A binder for this site on an IS200/IS605 family transposase from Actinomycetes faces a mixed chemical problem. The surface offers strand backbone that can accept and donate hydrogen bonds, greasy side chains that favor burial, and polar groups that give up water only at a cost. One small protein has to accommodate all three.

Target sequence: MAESQGIRTGRHCVFAMHVHLVFVTKFRHKVFADRHLTRMEAIMRDVCTDFEAELVEFNGENNHVHLLVNFPPKVAVARLVNSLKGVSSRRLRQEFPDLVHHYYRANKLWSGSYFAGSVGGAPLSVVKQYIEQQNRPGQGTARAQRPSQRGPSPPA

Starting minibinder, 63 residues: EIIEIIIKIVYLLENPDEKKREEIEKIIKELLEKTKDGKGYDGFFFFDENNEELKIPDSLKIQ

Predicted complex (target, then binder):
């Protein structure tokens, strides 16, 4: 069943595919702080790994998140989405008492609606840029991209 | 700009009605035009509150 992951020399097998997912909070509530997004990224990565997929990029703002996921062609995106939403909603509810207000009012973290955009080959860098441009609380410190030196380079 | 259009469509799909449906179709047309020349995606899929795919009319795809 899952053996056909798109790397088959005998057919024109497609390598792993990318999908850009966008989830939004129910009723557009401004739910997330940076600490929630940081934890959510880890949760989403774990879910992707369970599906034999890779979370390539994650970002978000106070009321939505973006994921770029690299997955085998046989992964059912709808099942992946259902797990991503369900697991993250349950874990954030358990770990962050400050979110309880949203769950109480909305009865769920996420809107049922979402976007999935398939990304083929060359446009991947464009989609990554779209995702990186999200305005996270850490936006002004972009130093996470260059963890190497702490020398006398500009501190700001 | 493409991302903001996507997010707007997703929010409009949360509680669709006749006015929102017309707005969604307008905005999807704009999205299709802005992404026509390989602007990152080879397929767009929007799902509504019932996890059902929004069917984009062929008239919006074919000019």
């Amino acid at each position: 069943m899952a053996e056909s992951q798109g790397i088959r020399t005998g057919r024109h097998c497609v390598f792993a595919m990318h999908v850009h997912l966008v989830f939004v909070t129910k009723f557009r509530h401004k739910v997330f702080a940076d600490r929630h997004l940081t934890r959510m990224e880890a949760i989403m990565r774990d879910v992707c790994t369970d599906f034999e997929a890779e979370l390539v990029e994650f970002n978000g703002e106070n009321n939505h998140v973006h994921l770029l996921v690299n997955f085998p062609p046989k992964v059912a995106v709808a099942r992946l989405v259902n797990s991503l939403k369900g697991v993250s909603s349950r874990r954030l509810r358990q770990e962050f008492p400050d979110l309880v207000h949203h769950y109480y009012r909305a009865n769920k973290l996420w809107s049922g609606s979402y976007f999935a955009g398939s990304v083929g080959g060359a446009p991947l860098s464009v989609v990554k840029q779209y995702i990186e441009q999200q305005n996270r609380p850490g936006q002004g410190t972009a130093r996470a991209q260059r963890p190497s030196q702490r020398g006398p380079s500009p501190p700001a | 700009e493409i991302i903001e259009i996507i997010i707007k469509i997703v929010y409009l799909l949360e509680n669709p009605d006749e006015k929102k449906r017309e707005e969604i179709e307008k905005i999807i047309k704009e999205l299709l035009e802005k992404t026509k020349d390989g602007k990152g995606y080879d397929g767009f899929f929007f799902f509504d509150e019932n996890n059902e795919e929004l069917k984009i009319p062929d008239s919006l795809k074919i000019q």

The structures and the direction of every binding change are computed, with no measurement to confirm them. Each step makes substitutions in the best binder so far, called the reference.

## Step 1: V10S/D42N/D48L

Binder Val10, in the first helix, sits against target Val24, Ser113, Tyr114 and Phe115. The binder's strand residue Asp42 hydrogen-bonds to target Ser118, while its loop residue Asp48 grazes the surface.

Predicted binding worsens sharply, and no reliable complex emerges. Putting polar serine on a greasy patch is a plausible cause, though the three substitutions cannot be separated.

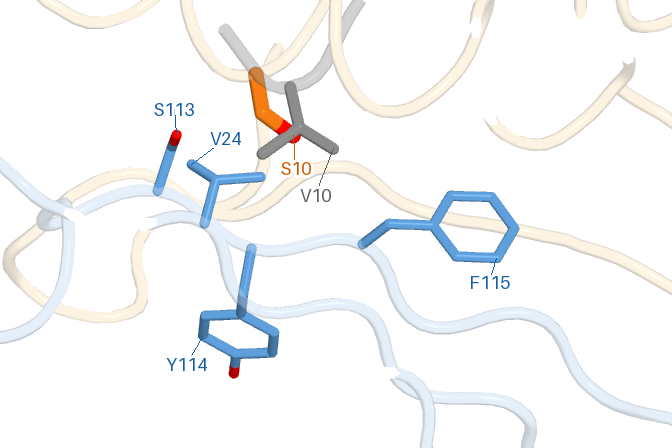
V10S beside target Val24, Ser113, Tyr114 and Phe115, with the old side chain gray, the new one orange and target residues blue. Throughout, dashed lines are the polar contacts of just the one model drawn; some don't hold up in repeat predictions, and the text doesn't count them.

## Step 2: L12G/E49Y

The binder's helical Leu12 only brushes target Arg28, and its loop residue Glu49 skims target Gly112 and Ser113.

With these substitutions, binding would probably be severely compromised. The binder finds no convincing placement. Such light contacts explain little, but glycine may destabilize the helix.

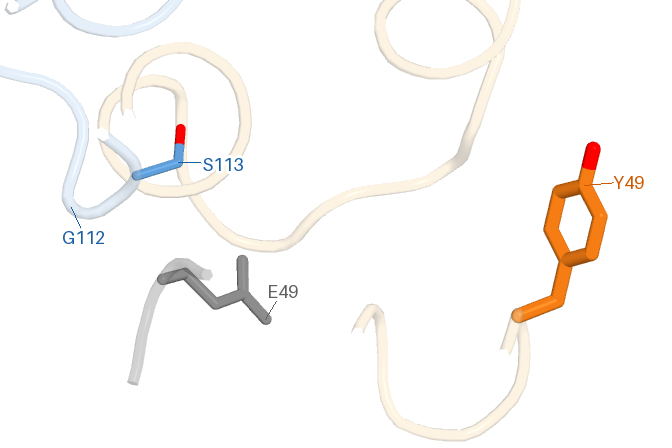
E49Y overlaid on the reference pose, near target Gly112 and Ser113.

## Step 3: I3V/I6L/D48H

In the binder's first helix, Ile3 meets target His66 and Tyr130, and Ile6 meets target Val22 and Phe115. Binder Asp48 is peripheral.

After this step, the binder likely binds far more loosely. Its position becomes uncertain, perhaps because even modest changes in side-chain length or branching spoil the helix's fit.

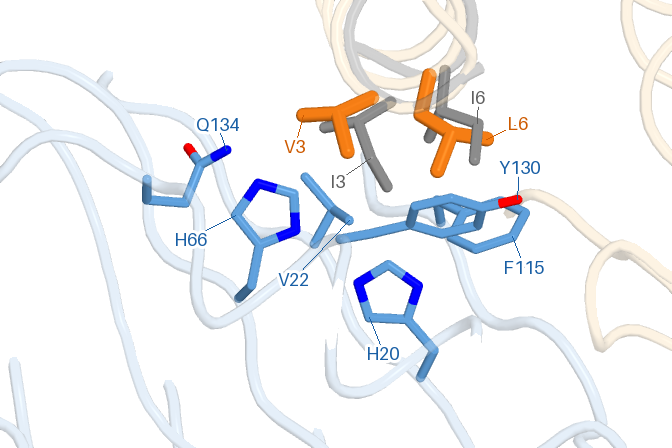
I3V/I6L among target Val22, His66, Phe115 and Tyr130.

## Step 4: F46G/F47T

On the binder's strand, Phe46 rests on target Phe115, while Phe47 engages target Tyr114 through both side chain and backbone.

Compared with the reference, the pair produces much looser predicted binding, with no dependable pose. Removing two rings probably costs buried surface, and glycine may also loosen the strand.

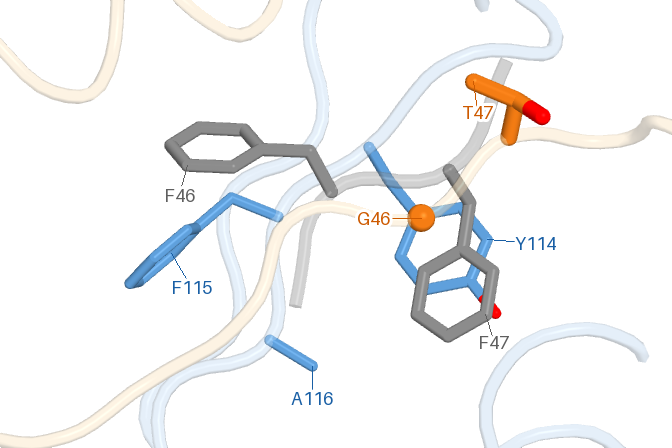
F46G/F47T overlaid on the reference pose, with target Tyr114, Phe115 and Ala116.

## Step 5: F46W/F47L

The same binder phenylalanines, against target Phe115 and Tyr114, now become a larger aromatic and an aliphatic residue.

As a result, computed affinity decreases. Both keep their partners, but the first helix loses hydrogen bonds to target Ser113, Asn63 and Phe27. Reshaping the strand may shift how the helix sits.

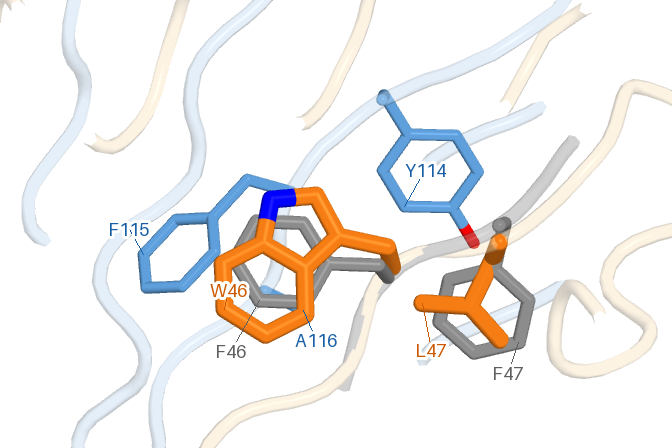
F46W/F47L alongside target Tyr114, Phe115 and Ala116.

## Step 6: L31F/F45I

Binder Leu31, in the second helix, has no lasting target contact. Binder Phe45 lies over target Ala116 and pairs with its backbone.

The predicted verdict is a gain, making this the new reference. Binder Phe31 reaches target Phe115, while binder Ile45 keeps only the backbone bond. Either the added aromatic contact or isoleucine's preference for strands could be responsible.

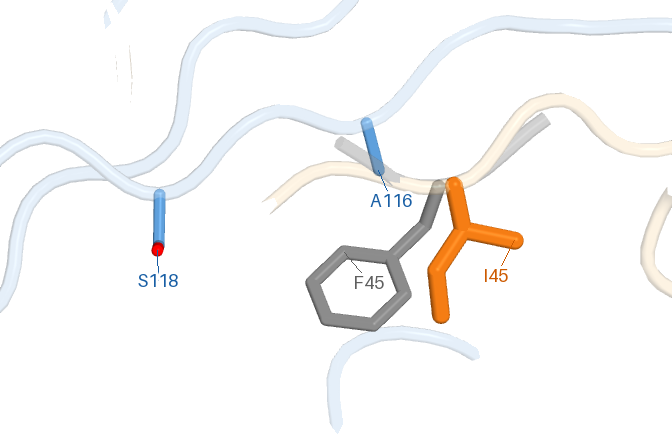
F45I next to target Ala116 and Ser118.

## Step 7: I7V/F31S

Binder Ile7, in the first helix, leans on target His64, and the binder's new Phe31 touches target Phe115.

Modelled binding worsens greatly. Valine still reaches target His64, but serine makes no stable contact. Losing hydrophobic bulk at position 31 may weaken the binder's own packing as well as the interface.

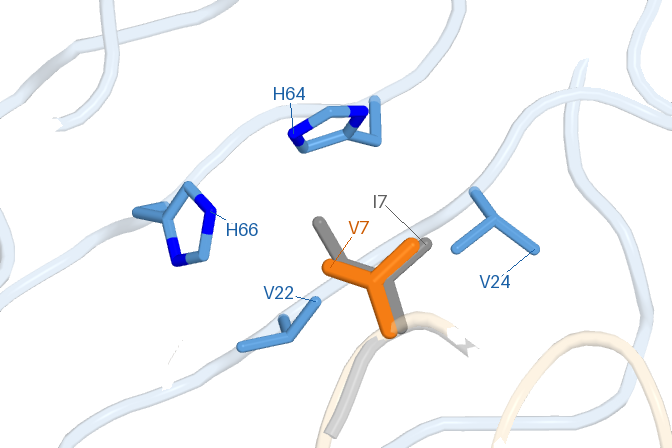
I7V with target Val22, Val24, His64 and His66.

## Step 8: I3V/Y41N/E49K

The binder's loop residue Tyr41 hydrogen-bonds to target His20 and nestles among target residues including Phe115, Val119 and Val127. Binder Ile3 touches target His66 and Tyr130, and binder Glu49 now forms a salt bridge with target Lys26.

These substitutions would probably impair binding badly. No clear pose remains. Asparagine may underfill the tyrosine's site, and lysine would bring like charges together.

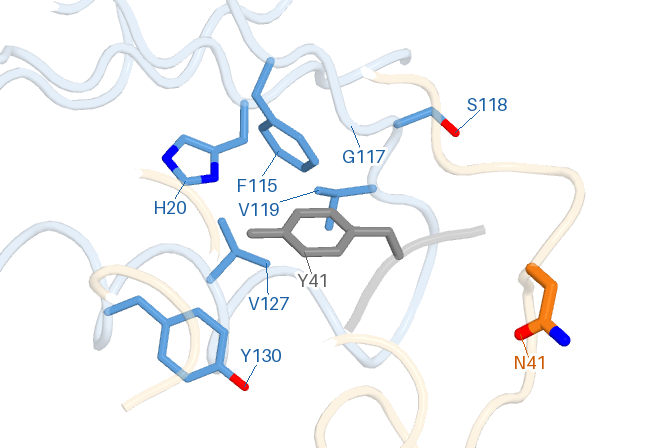
Y41N overlaid on the reference pose, amid target His20, Phe115, Val119 and Val127.

## Step 9: Y41W/D48H

Binder Tyr41, bonded to target His20, takes a larger ring. Binder Asp48, which skims target Gly112 and Ser113, becomes histidine.

Afterward, the binder likely binds much more weakly and cannot be placed reliably. Tryptophan lacks the hydroxyl and may be too wide, although D48H could contribute.

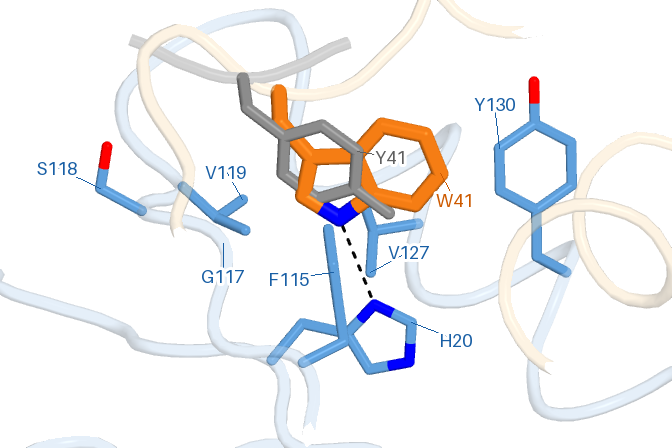
Y41W amid target His20, Phe115, Val119 and Val127.

## Step 10: G40P/I45Y/N51G

The binder's loop residues Gly40 and Asn51 lightly touch target Val127 and Tyr114, respectively, and its Ile45 pairs with the backbone of target Ala116.

This combination produces roughly equivalent predicted binding, so the reference stays. Proline settles against target Val127, and tyrosine retains the backbone bond without adding packing. Position 45 seems to contribute mainly through its backbone.

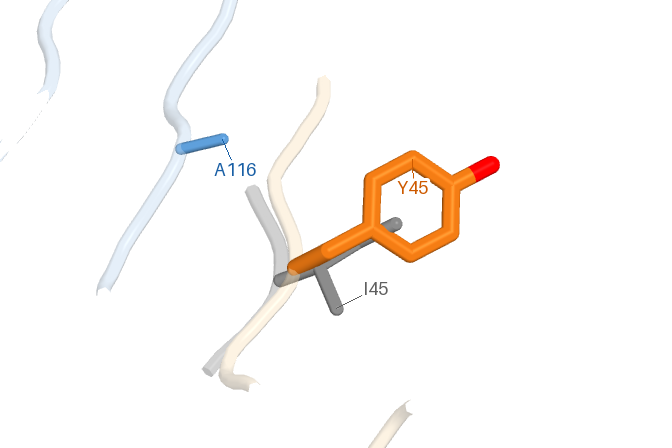
I45Y beside target Ala116.

## Step 11: Y41H/F47W

Two binder rings change: Tyr41, bonded to target His20, and Phe47, lying against target Tyr114.

Computed affinity falls steeply. Yet histidine keeps the hydrogen bond and most of the packing, and tryptophan adds a bond to target Tyr114. The contacts do not explain a loss this large.

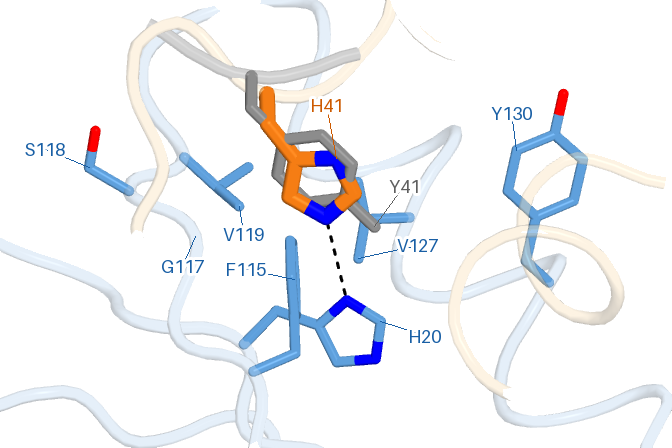
Y41H with target His20, Phe115, Gly117, Val119 and Val127.

## Step 12: E1D/I3L/Y11Q

Binder Glu1 has no regular partner, and binder Ile3 meets target His66 and Tyr130. The binder's helical Tyr11 contacts target Val24 and Arg28 and hydrogen-bonds to target Thr25 and Asn63.

The prediction is a gain, and all three carry forward. Leucine extends to target Gln134, while glutamine keeps the tyrosine's packing partners without those hydrogen bonds. A better-seated helix may be the reason, though no substitution is isolated.

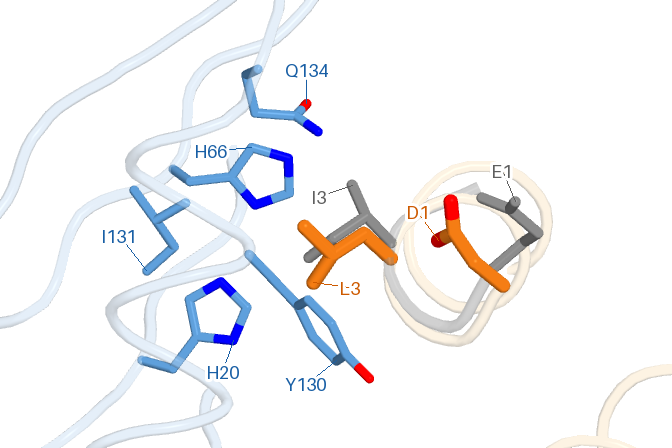
E1D/I3L with target His66, Tyr130, Ile131 and Gln134.

## Step 13: E14N/Y41K/E49Y

The binder's helical Glu14 and loop Glu49 both form salt bridges with target Lys26, while its Tyr41 sits by target His20.

Predicted binding deteriorates drastically, leaving no trustworthy pose. Removing both acids while putting a charge into a largely nonpolar site is the likely problem.

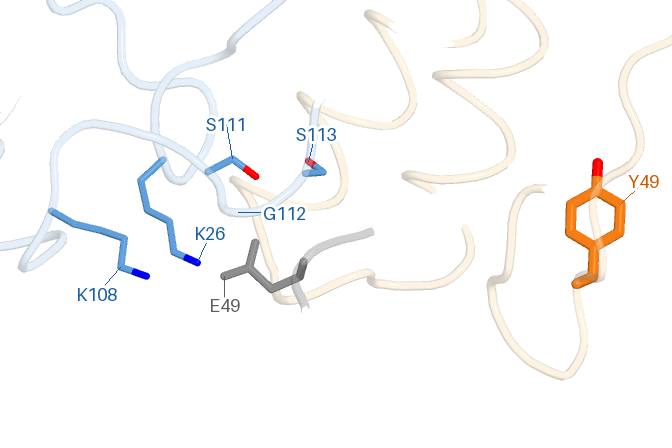
E49Y overlaid on the reference pose, near target Lys26, Lys108 and Ser111.

## Step 14: F47G/N51L

Binder Phe47 covers target Tyr114 and bonds to its backbone. Binder Asn51 only brushes target Gly112 and Tyr114.

With this pair, binding would probably suffer heavily. Glycine preserves the backbone bond but loses the packing, and leucine finds no steady partner. Backbone pairing alone appears insufficient here.

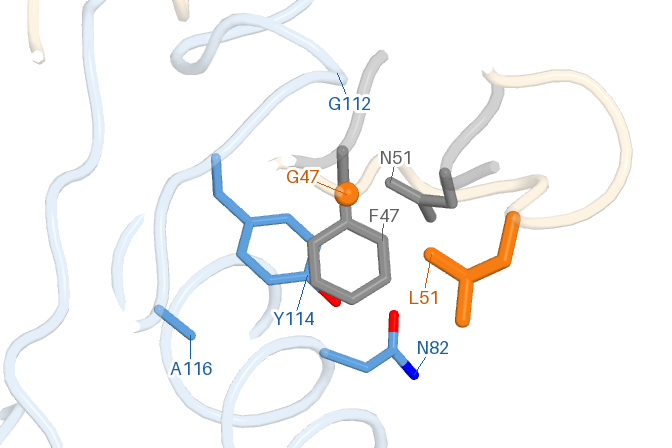
F47G/N51L near target Asn82, Gly112, Tyr114 and Ala116.

## Step 15: D42Y/E49D

Binder Asp42 pairs with the backbone of target Ser118, and binder Glu49 bridges to target Lys26.

After these substitutions, the binder likely binds about as before, and the reference is unchanged. Tyrosine adds contacts with target Val119 and Gly120. The backbone pairing and salt bridge both survive, which may be why little changes.

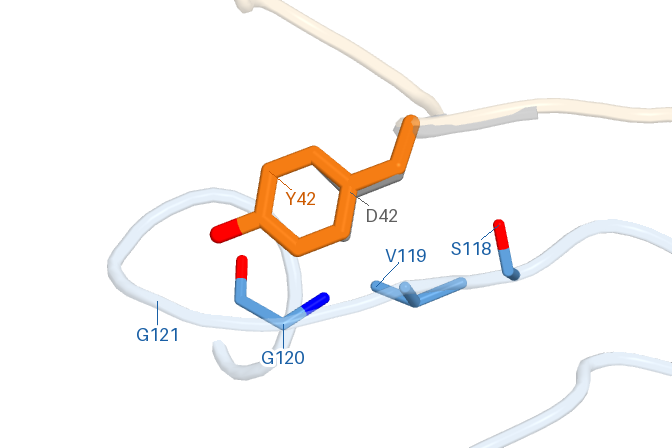
D42Y along target Ser118, Val119, Gly120 and Gly121.

## Step 16: I7V/G40K

Binder Ile7 now touches target His64 and His66, and binder Gly40 grazes target Pro123.

The pair produces tighter predicted binding and becomes the reference. Valine keeps only target His64, and lysine makes just glancing contact. Elsewhere, binder Leu3 gains target Ile131, while binder Phe31 leaves target Phe115. The helix may settle differently, but the cause is unclear. Since step 7 also included I7V, F31S looks the likelier culprit there.

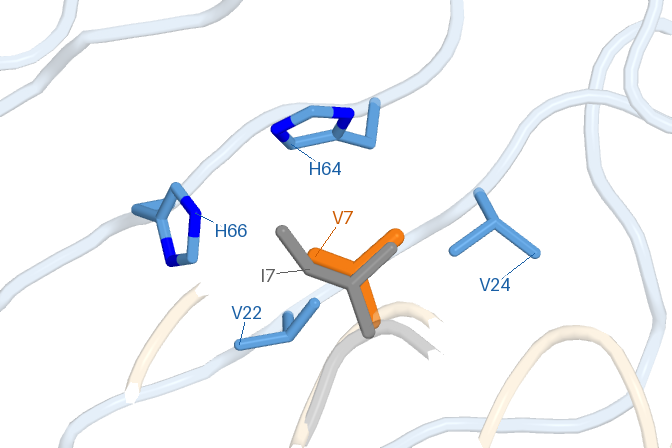
I7V facing target Val22, Val24, His64 and His66.

## Step 17: V7Y/F47I

Binder Val7 rests on target His64, and binder Phe47 on target Tyr114.

Computed affinity roughly holds, so neither substitution is kept. Both new residues retain those partners, suggesting that position 7 has room to spare and position 47 need not be aromatic.

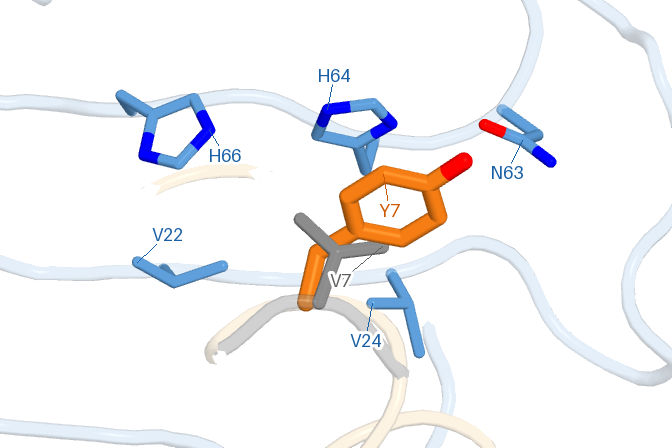
V7Y near target Val24, Asn63, His64 and His66.

## What the target wants

The best design comes from step 16. It carries E1D/I3L/I7V/Y11Q/L31F/G40K/F45I and is predicted to bind far better than the start, with a confidently modelled interface.

Final sequence: DILEIIVKIVQLLENPDEKKREEIEKIIKEFLEKTKDGKKYDGFIFFDENNEELKIPDSLKIQ

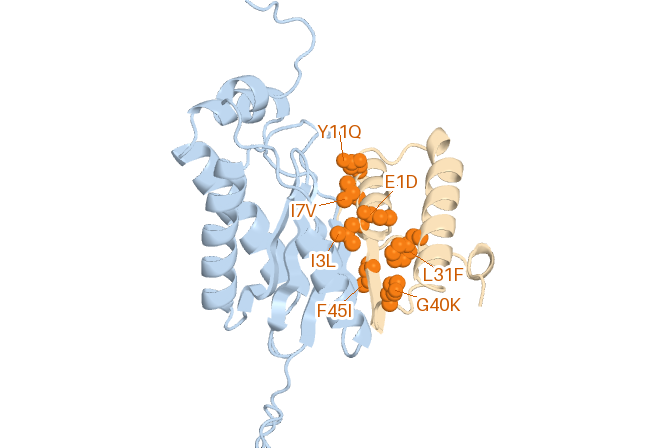
The final complex, with the target pale blue, the binder pale orange and side chains that differ from the start as orange spheres.

The predictions favor a binder strand whose backbone pairs with target Tyr114, Ala116 and Ser118. Binder positions 42 and 45 accept varied side chains, while phenylalanines at 44 and 46 cover target Phe115. Binder position 47 suits phenylalanine or isoleucine, though hydrophobicity is no guarantee: variants carrying leucine or tryptophan there fare worse.

On the binder's first helix, they favor aliphatic Leu3, Ile6, Val7 and Val10, with room for glutamine at 11. They also favor tyrosine at binder position 41, bonded to target His20, and acids at 14 and 49 facing target Lys26.

Because every step combines substitutions, these preferences remain inferences. Within that limit, the predictions argue against replacing binder Tyr41, removing those acids, putting small polar residues at hydrophobic positions, or introducing glycine into the first helix or the strand.